Biochemist: The target is a 3-beta hydroxysteroid dehydrogenase/isomerase domain-containing protein from Eumetazoa.

Target sequence: MSAAANDTLVLVTGASGYLASHVVLQLLQKGYRVRGTVRSLKSEKKVKPLRELAENSEHSLELVEADLMEKECWTKAVEGCTYVCHIASPFPNRVPKNEMEIITPAVEGTKTVLAACAKSGTVKRVILTSSIVAVGTIPKKDSNFTEEDWLDPTTAMPYPKSKVLAEKAAWEFHKNLPDSEKFELVTMNPGYIQGPILRGTNCTSLEAISKMLERKMPRLPDICLSIVDVRDVAAAHIAGMTSPKAPGNRYILVSKCCRMLDVAAMLSEEFKSQGYNVPTKRAPRFLVRLASITDPSVKLILPQIGVAAVFSNDKAREELGITFRSVDETMKEMAYSVIDRGFVKKTSKYRGPPSN

Starting minibinder: MELSSPEMARQFEKNVEEYEKLMKALRRQKRSGGGDDSSEEVKRLKKRIRKVEKRMQKFIKIYIKFLKLVFFGLDFE

Backbone model:
Amino acid sequence: MSAAANDTLVLVTGASGYLASHVVLQLLQKGYRVRGTVRSLKSEKKVKPLRELAENSEHSLELVEADLMEKECWTKAVEGCTYVCHIASPFPNRVPKNEMEIITPAVEGTKTVLAACAKSGTVKRVILTSSIVAVGTIPKKDSNFTEEDWLDPTTAMPYPKSKVLAEKAAWEFHKNLPDSEKFELVTMNPGYIQGPILRGTNCTSLEAISKMLERKMPRLPDICLSIVDVRDVAAAHIAGMTSPKAPGNRYILVSKCCRMLDVAAMLSEEFKSQGYNVPTKRAPRFLVRLASITDPSVKLILPQIGVAAVFSNDKAREELGITFRSVDETMKEMAYSVIDRGFVKKTSKYRGPPSN
Amino acid sequence: MELSSPEMARQFEKNVEEYEKLMKALRRQKRSGGGDDSSEEVKRLKKRIRKVEKRMQKFIKIYIKFLKLVFFGLDFE
Repeated sequence: MSAAANDTLVLVTGASGYLASHVVLQLLQKGYRVRGTVRSLKSEKKVKPLRELAENSEHSLELVEADLMEKECWTKAVEGCTYVCHIASPFPNRVPKNEMEIITPAVEGTKTVLAACAKSGTVKRVILTSSIVAVGTIPKKDSNFTEEDWLDPTTAMPYPKSKVLAEKAAWEFHKNLPDSEKFELVTMNPGYIQGPILRGTNCTSLEAISKMLERKMPRLPDICLSIVDVRDVAAAHIAGMTSPKAPGNRYILVSKCCRMLDVAAMLSEEFKSQGYNVPTKRAPRFLVRLASITDPSVKLILPQIGVAAVFSNDKAREELGITFRSVDETMKEMAYSVIDRGFVKKTSKYRGPPSN
Repeated sequence: MELSSPEMARQFEKNVEEYEKLMKALRRQKRSGGGDDSSEEVKRLKKRIRKVEKRMQKFIKIYIKFLKLVFFGLDFE
């Protein structure tokens, strides 16, 4: 553990979240001092597992209350921090009534945190979590997506639109900072984050694999997902804090673009003898058509059926030194994690993860 | 709904098979009738197809939720 890490305070926003909890864990393991934000310290089921992450670390984890919608709390939240990993997202668990219910909080929440960082006097670099959907969604004809690409927000669905607008707002805010307040800005643009779940965390990503393991969907859409391990995304955030190449840059964080049917086949192979009947058949085209008639928002997914949007991870590998875990390892470990954490029932034949 | 996943899967597969059979029959009937959509046999097949579609509405809603979960991370009821 380096002496520089020992003297360094890092803020992780939304610390109880799936990705954020992995960032907190890795920072503590590297000997950093960590402050995490939560919306309420009264939420024992979120707070207690977070404190447990620090039980064997050299430094305790400091937890503070902060809400992206309340500007006043962020001055204290960033106080004394050298680095800020801004991971917290204002997205609700439900369908918004209109896109501005997602877009406005995403943009304003981002600007609120960055403004506090600019006024801090101590923050040297902000690592902002964005997404590959801020890079692109519909495949390019003859080339892979790179960090040079930006989603066109004018025709985008609400969630991708909120992501690209929030990231653009962050870069514009940063560009307009006076030199005396100018911290360094880096964005991390992860794909579909999978991998093991830490105790006490919950995420929407675990619901998809849980439904596959429980066969809640007997047929799967013919779609491709750009999958990345949560531990590698966390490692990239930390590498982005200290890399001399990172300032001013976006980093795509994707291991591999995989067909969901191929992921399902891998899970079936691993878990069938353990009593899980993972669906491996493609949904017929008429089902997709009927879904799009029933809910028009599904029509925006139709161009992605049967095609792959491929993203280059070269910049993260070359500049941040990230070695991405295989999708096979990531998905199997996630499946074991959701079963062991009780999100999916253990069968009578369940053996658990193989011994190393 | 407390139905087991294997029973739900069987019901879904039966509906898929019936729908595909009816659609094939509808296409065959239209070719035989010179493309006439108003024949009584075409009307009867369309009525049966709509009945199967109605039975599949529960699965269609689950499928929609799954697509949105995967693409948008949104949880719909």

Structural biologist: All structures and binding effects here are model predictions, so experiments might show something different.

Biochemist: What does p.Ile62Val + p.Leu69Asp + p.Asp75Tyr + p.Phe76Leu do to the binder?

Structural biologist: Ile62 grazes target Met217, Leu69 rests against target Thr204, Glu207 and Ala208, and the other two lack steady contacts. The design scores level with the parent sequence, which stays. Tyr75 reaches target Tyr159 and Leu76 target Phe91, while Asp69 pairs with target Lys211 but approaches the like-charged Glu207. Binder Phe72 loses its contacts, so gains and losses may cancel.

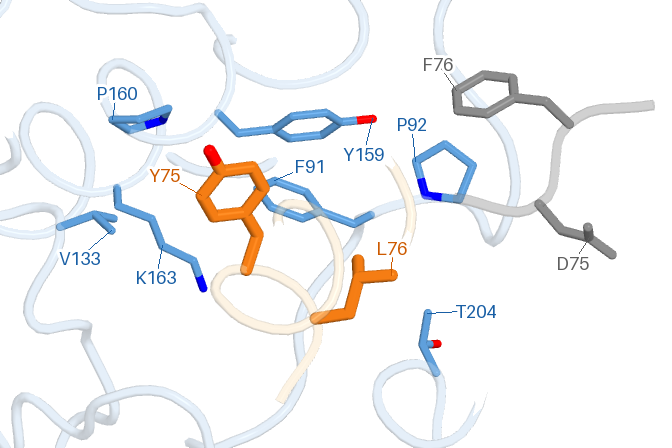
Replacements p.Asp75Tyr + p.Phe76Leu near target Phe91, Tyr159 and Thr204, with old side chains gray and overlaid on the new pose, new ones orange and target residues blue. Each close-up shows one of several predicted models, with close polar atoms joined by dashes; the discussion ignores those that don't recur across predictions.

Biochemist: And p.Ile60Val + p.Asp75Arg?

Structural biologist: Ile60, in the binder's second helix, lies against target Leu290, Ala291 and Thr294; Asp75 has no steady partner. The pair is predicted to be tolerated, without gain, and is dropped. Valine keeps those contacts, suggesting that a slightly smaller hydrophobic residue suffices, and Arg75 only brushes target Thr204.

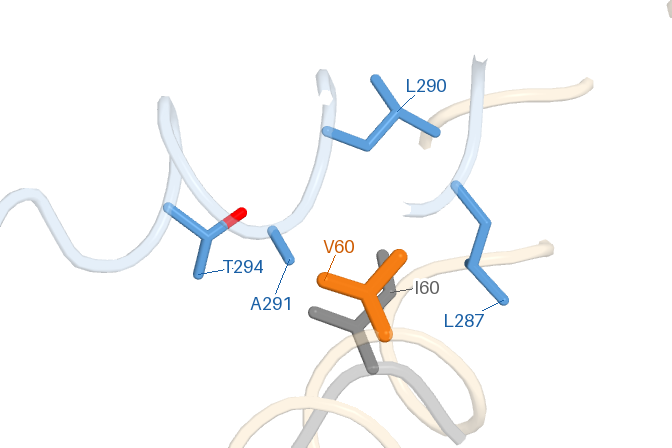
Replacement p.Ile60Val beside target Leu290, Ala291 and Thr294.

Biochemist: What about p.Ala9Thr + p.Gly73Pro + p.Glu77Arg?

Structural biologist: Ala9 skims target Arg215 and Pro218, Gly73 skims target Thr204, and Glu77 holds nothing steadily. Predicted affinity rises, and this becomes the parent sequence. Thr9 hydrogen-bonds to target Arg215, Pro73 meets target Tyr159, and Arg77 makes only glancing contact. The hydrogen bond or a stiffer loop could help, but their contributions cannot be separated.

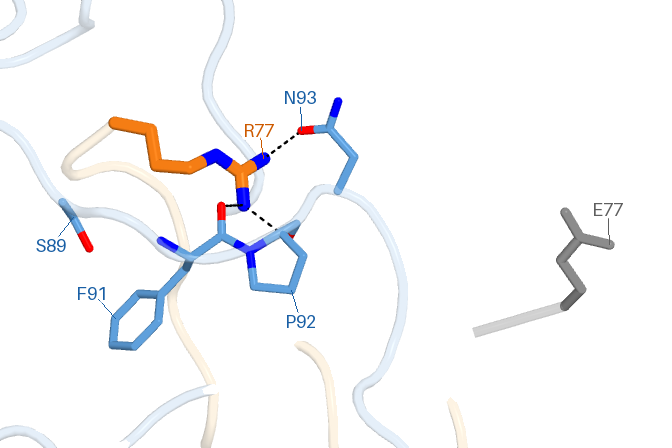
Replacement p.Glu77Arg near target Ser89, Phe91 and Pro92, with the old binder overlaid on the new pose.

Biochemist: How does p.Tyr63Phe + p.Val70Phe fare?

Structural biologist: Tyr63 sits among target Met217, Pro221, Ala283, Leu287 and Val288, and Val70 touches target Ile223 and Leu225. The design comes out ahead in the prediction, and both replacements carry forward. Phe63 occupies much the same nonpolar pocket without a hydroxyl, while Phe70 extends to target Tyr192, Ala208 and Met260. Together they probably fill this hydrophobic surface more completely.

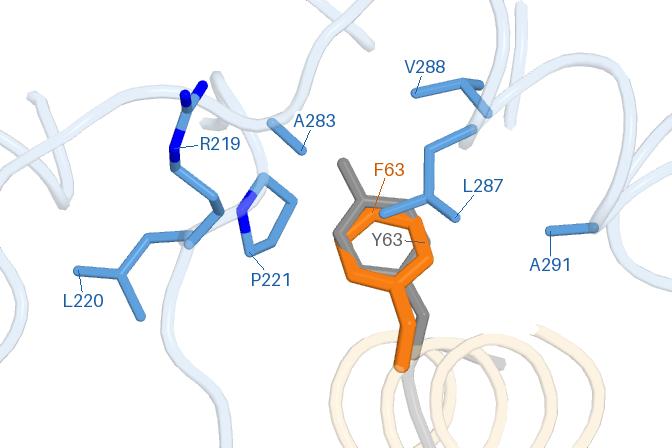
Replacement p.Tyr63Phe among target Pro221, Ala283, Leu287 and Val288.

Biochemist: Take p.Phe12Leu + p.Ile62Glu + p.Phe63Leu + p.Phe72Trp.

Structural biologist: On the target, Phe12 covers Pro218, Arg219 and Leu287, Ile62 touches Met217, Phe63 fills its pocket, and Phe72 meets Met157, Ser297 and Ile301. Predicted binding is about unchanged, so the parent sequence stays. Both leucines keep some of the old contacts, Glu62 forms a salt bridge with target Lys211, and Trp72 moves to target Tyr159. The new interactions may offset the reduced packing.

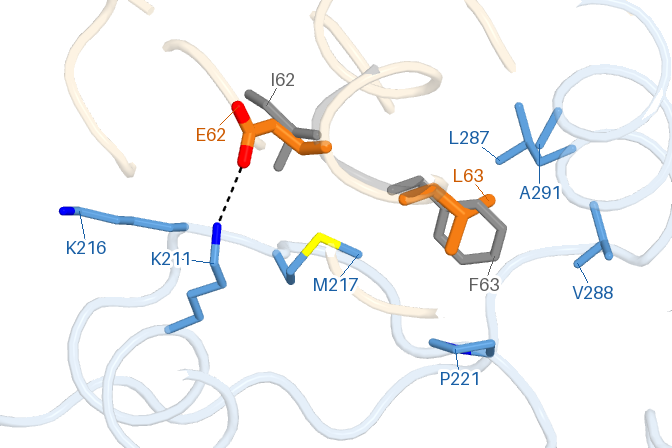
Replacements p.Phe63Leu + p.Ile62Glu near target Lys211, Pro221 and Leu287.

Biochemist: What happens with p.Ile60Pro + p.Phe66Tyr + p.Phe72Met?

Structural biologist: Ile60 contacts target Leu290 and Thr294, Phe66 nestles among target Ala208, Met212, Met217, Leu220 and Met260, and Phe72 lies by target Met157 and Ile301. The design scores far below the parent sequence. The pose shifts, Tyr66 leaves much of its pocket and hydrogen-bonds to the target's Lys216 backbone, and Pro60 and Met72 both lose contacts. Proline may distort the helix where it meets the target, and the hydroxyl may suit that greasy pocket poorly.

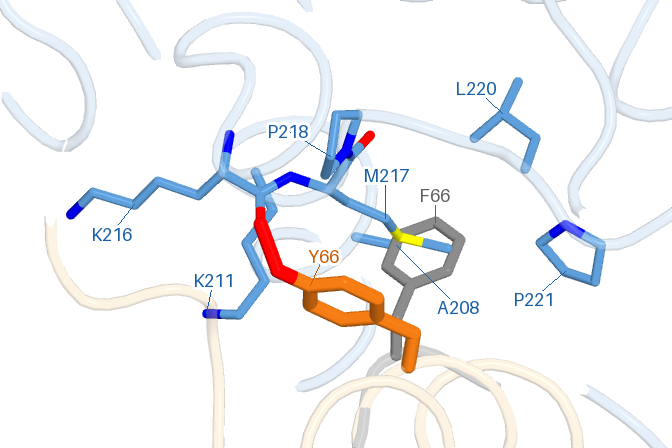
Replacement p.Phe66Tyr near target Lys211, Lys216 and Met217.

Biochemist: And p.Ile60His + p.Phe63Thr?

Structural biologist: Both old side chains face the target helix spanning Leu287 to Thr294. Predicted affinity falls steeply. His60 still reaches target Leu290, but Thr63 scarcely reaches target Leu287 and Val288. Since leucine at 63 is tolerated, small, polar threonine probably leaves the pocket underfilled, though histidine may share the blame.

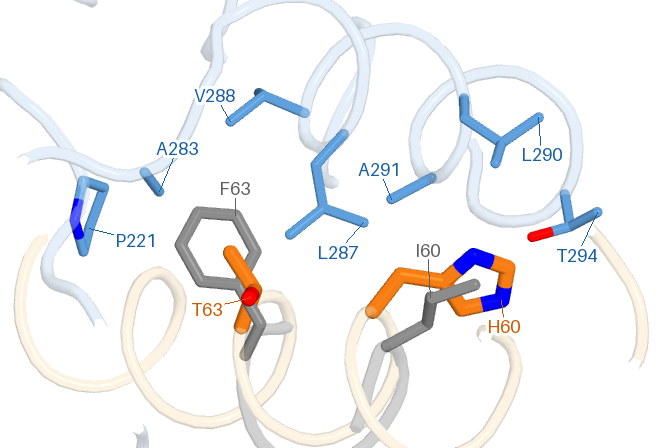
Replacements p.Phe63Thr + p.Ile60His near target Leu287, Val288 and Leu290.

Biochemist: What does p.Ile60Val + p.Asp75Arg do in the current parent sequence?

Structural biologist: Here Ile60 touches target Leu290 and Thr294, and Asp75 brushes target Val95. The prediction is again essentially level, and neither is kept. Val60 adds target Leu287 and Ala291. Arg75 lies along target Phe91 and Asn93, but nearby target Arg39 shares its charge, perhaps cancelling any benefit.

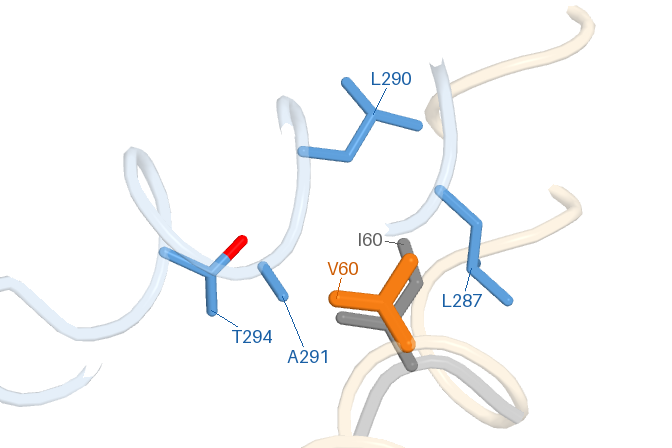
Replacement p.Ile60Val against target Leu287, Leu290, Ala291 and Thr294.

Biochemist: How about p.Lys58Pro + p.Ile62Met + p.Lys68His?

Structural biologist: Lys58 has no steady partner, Ile62 touches target Met217, and Lys68 forms a salt bridge with target Asp295 and a hydrogen bond with Ser297. These replacements are predicted to be tolerated, but are not adopted. Met62 makes little contact, and His68 keeps just the hydrogen bond, so the salt bridge seems dispensable. Pro58 stays off the target; the contacts don't explain why a proline within this helix costs so little.

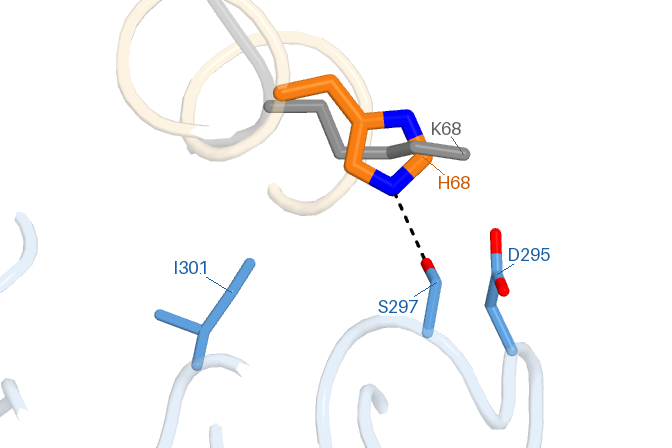
Replacement p.Lys68His beside target Asp295, Ser297 and Ile301.

Biochemist: Consider p.Phe12Met + p.Ile64Leu + p.Phe66Ile + p.Leu74Phe.

Structural biologist: Phe12 and Phe66 occupy the sites described earlier; on the target, Ile64 touches Ala291, Thr294, Asp295 and Val298, and Leu74 touches Ile102 and Tyr159. Predicted binding is much weaker. Leu64 keeps its partners and Phe74 finds target Phe91, but Met12 retains only target Pro218, and Ile66 only target Met217 and Pro221. Losing both aromatic rings together is a plausible cause.

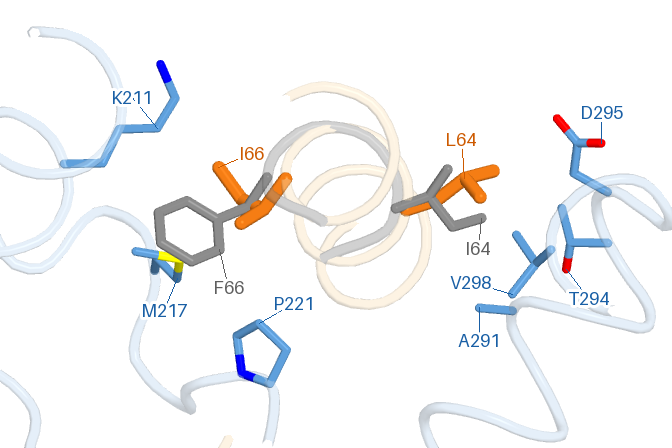
Replacements p.Phe66Ile + p.Ile64Leu near target Met217, Pro221, Ala291 and Val298.

Biochemist: What of p.Phe66Met + p.Lys68Tyr + p.Phe76Leu?

Structural biologist: Phe66 fills its pocket, Lys68 engages target Asp295 and Ser297, and Phe76 grazes target Thr204. The design scores about the same as the parent sequence, which remains. Met66 touches only target Met217, Tyr68 hydrogen-bonds to target Asp295, and Leu76 has no steady contact. Lost packing at 66 therefore seems insufficient to explain the earlier drops. Here binder Phe12 and Phe63 pick up target Met217, possibly compensating.

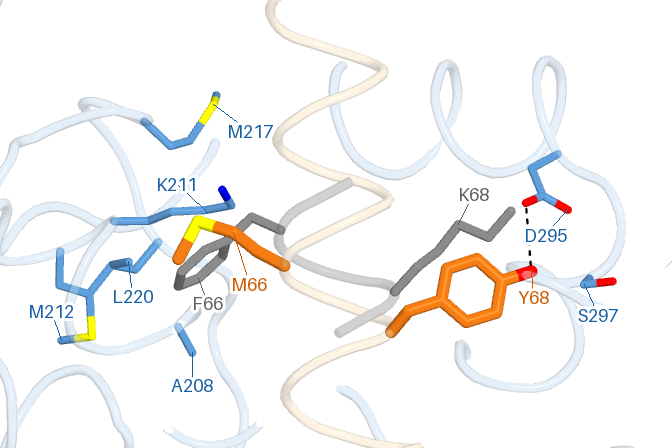
Replacements p.Phe66Met + p.Lys68Tyr near target Met217, Asp295 and Ser297.

Biochemist: And p.Met8Tyr + p.Glu53Asp + p.Phe71Glu + p.Phe72Pro?

Structural biologist: On the target, Met8 touches Lys216, Glu53 touches Leu290, Phe71 lies against Ile223, Ile301 and Gln304, and Phe72 also reaches Ile301. This one comes out behind in the prediction. Asp53 keeps its contact, but Tyr8 disengages, Glu71 merely brushes target Met157, and Pro72 moves to target Tyr159. Uncovering the hydrophobic patch around target Ile301 probably contributes.

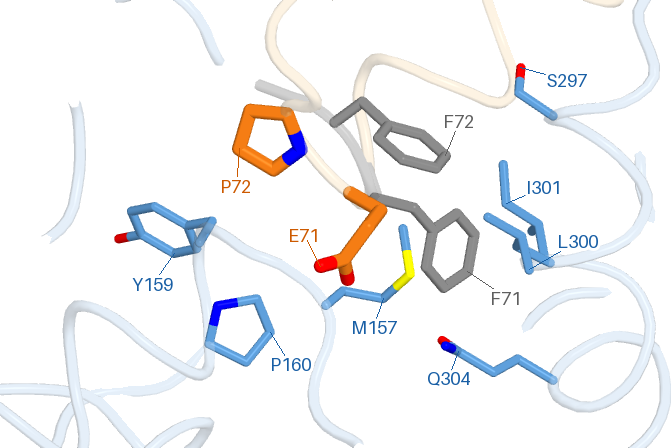
Replacements p.Phe71Glu + p.Phe72Pro near target Met157, Tyr159 and Ile301.

Biochemist: What does p.Phe63Tyr + p.Leu67His + p.Lys68Gln + p.Phe71Arg give?

Structural biologist: Phe63 sits in its pocket, Leu67 spans target Pro221 and Ile301, Lys68 pairs with target Asp295, and Phe71 covers target Ile223 and Ile301. The combination is predicted to be severely damaging. Tyr63 and His67 keep the old neighbours, Gln68 hydrogen-bonds to target Asp295, and Arg71 bonds to target Ser297 but gives up Ile223. The likely cost is placing several polar groups against nonpolar surface.

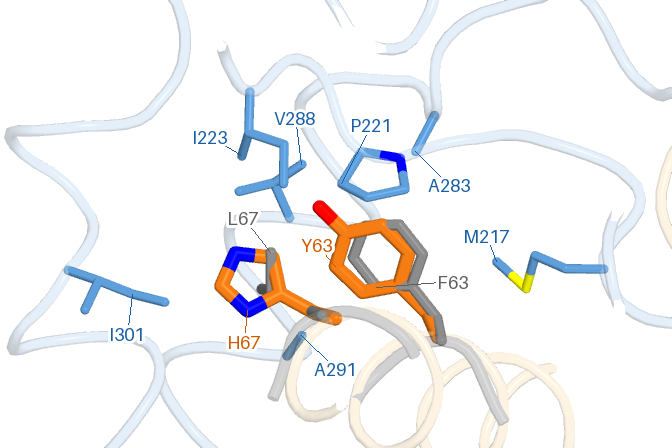
Replacements p.Phe63Tyr + p.Leu67His near target Pro221, Val288 and Ile301.

Biochemist: How does p.Val16Ala + p.Met56Leu + p.Lys61Arg + p.Leu74Glu do?

Structural biologist: Val16 and Met56 flank target Phe286, with Val16 also touching target Pro284. Lys61 has no steady partner, and Leu74 meets target Ile102 and Tyr159. The design scores above the parent sequence and replaces it. Ala16 and Leu56 still touch target Phe286, Arg61 stays free, and Glu74 lies by target Pro96 and Ile102. Binder Met8, Phe12 and Ile60 gain contacts, hinting that the helices settle more snugly, though no single replacement can be credited.

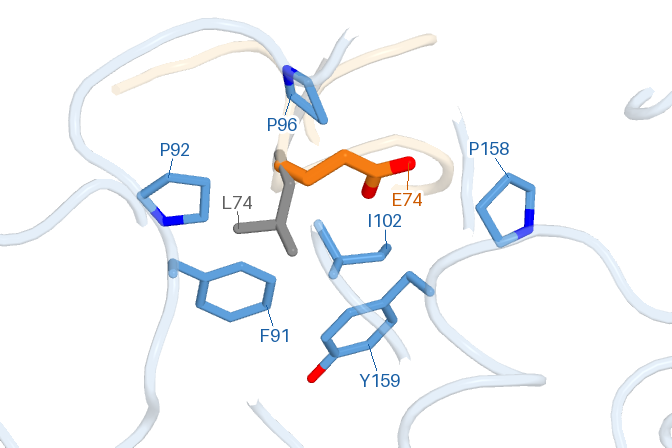
Replacement p.Leu74Glu near target Pro96, Ile102 and Tyr159.

Biochemist: What about p.Met23Glu + p.Lys46Leu?

Structural biologist: Met23 grazes target Arg289, and Lys46 makes no steady contact. Predicted affinity holds about level, so neither is kept. Leu46 remains unengaged, while Glu23 forms a salt bridge with target Arg289. At the interface's edge, water probably competes with that pairing.

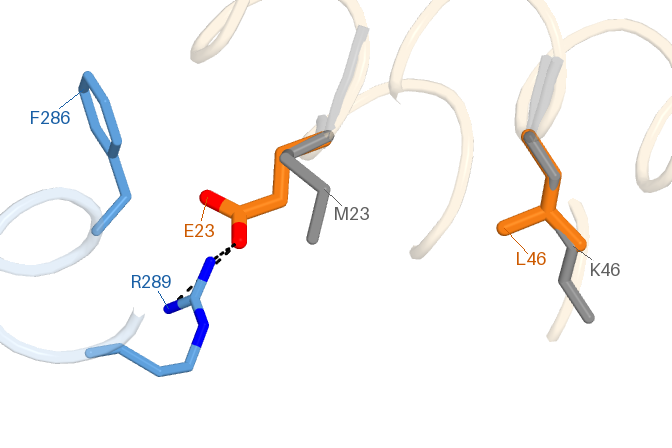
Replacements p.Met23Glu + p.Lys46Leu, with target Phe286 and Arg289.

Biochemist: And p.Ser5Asn + p.Thr9Pro + p.Glu13Asp + p.Leu67Tyr?

Structural biologist: On the target, Ser5 brushes Arg215, Thr9 hydrogen-bonds to it, Glu13 pairs with Arg219, and Leu67 touches Pro221 and Ile301. The design scores alongside the parent sequence, which stays. Pro9 loses the hydrogen bond, Asn5 makes one to the target's Arg215 backbone, and Asp13 preserves the salt bridge. Tyr67 extends to target Ile223, Val298 and Ile305 and bonds to the target's Ile301 backbone, so there appears to be room for a larger ring whose hydroxyl finds a partner.

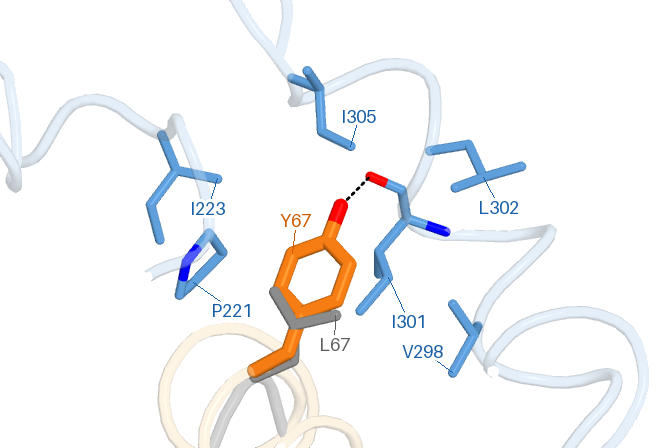
Replacement p.Leu67Tyr among target Pro221, Ile223, Ile301 and Ile305.

Biochemist: Which design is best overall?

Structural biologist: The one carrying p.Ala9Thr + p.Val16Ala + p.Met56Leu + p.Lys61Arg + p.Tyr63Phe + p.Val70Phe + p.Gly73Pro + p.Leu74Glu + p.Glu77Arg. It scores far above the starting minibinder, with a confidently predicted interface.

Its sequence: MELSSPEMTRQFEKNAEEYEKLMKALRRQKRSGGGDDSSEEVKRLKKRIRKVEKRLQKFIRIFIKFLKLFFFPEDFR

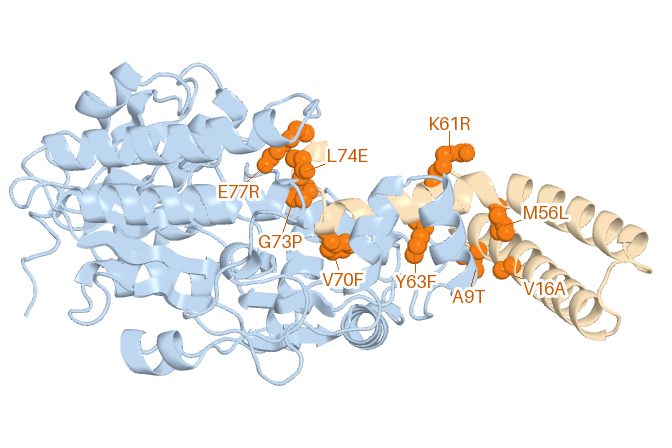
The final complex, with the target pale blue, the binder pale orange and side chains that differ from the start as orange spheres.

Biochemist: So what does this target want from a binder?

Structural biologist: The predictions favor a hydrophobic face along the binder's second helix: isoleucine or valine at 60, isoleucine at 64, leucine or tyrosine at 67, and phenylalanine at 63, 66, 70 and 71. These cover the target surface around Pro221, Ile223, Leu287, Ala291 and Ile301. Leucine at 63 and methionine at 66 are tolerated in combination with other changes.

In the binder's first helix, they favor a hydrophobic residue at 12 over target Pro218 and an acidic one at 13 beside target Arg219. Alanine at 16 and leucine at 56 suit target Phe286, and proline at 73 suits target Tyr159. Binder positions 62, 68, 75 and 76 accept varied side chains, and added salt bridges bring no clear predicted gain.

What to avoid is inferred from combined replacements: proline or histidine at binder position 60, a small polar residue at 63, tyrosine or isoleucine at 66, histidine at 67, and a charge at 71.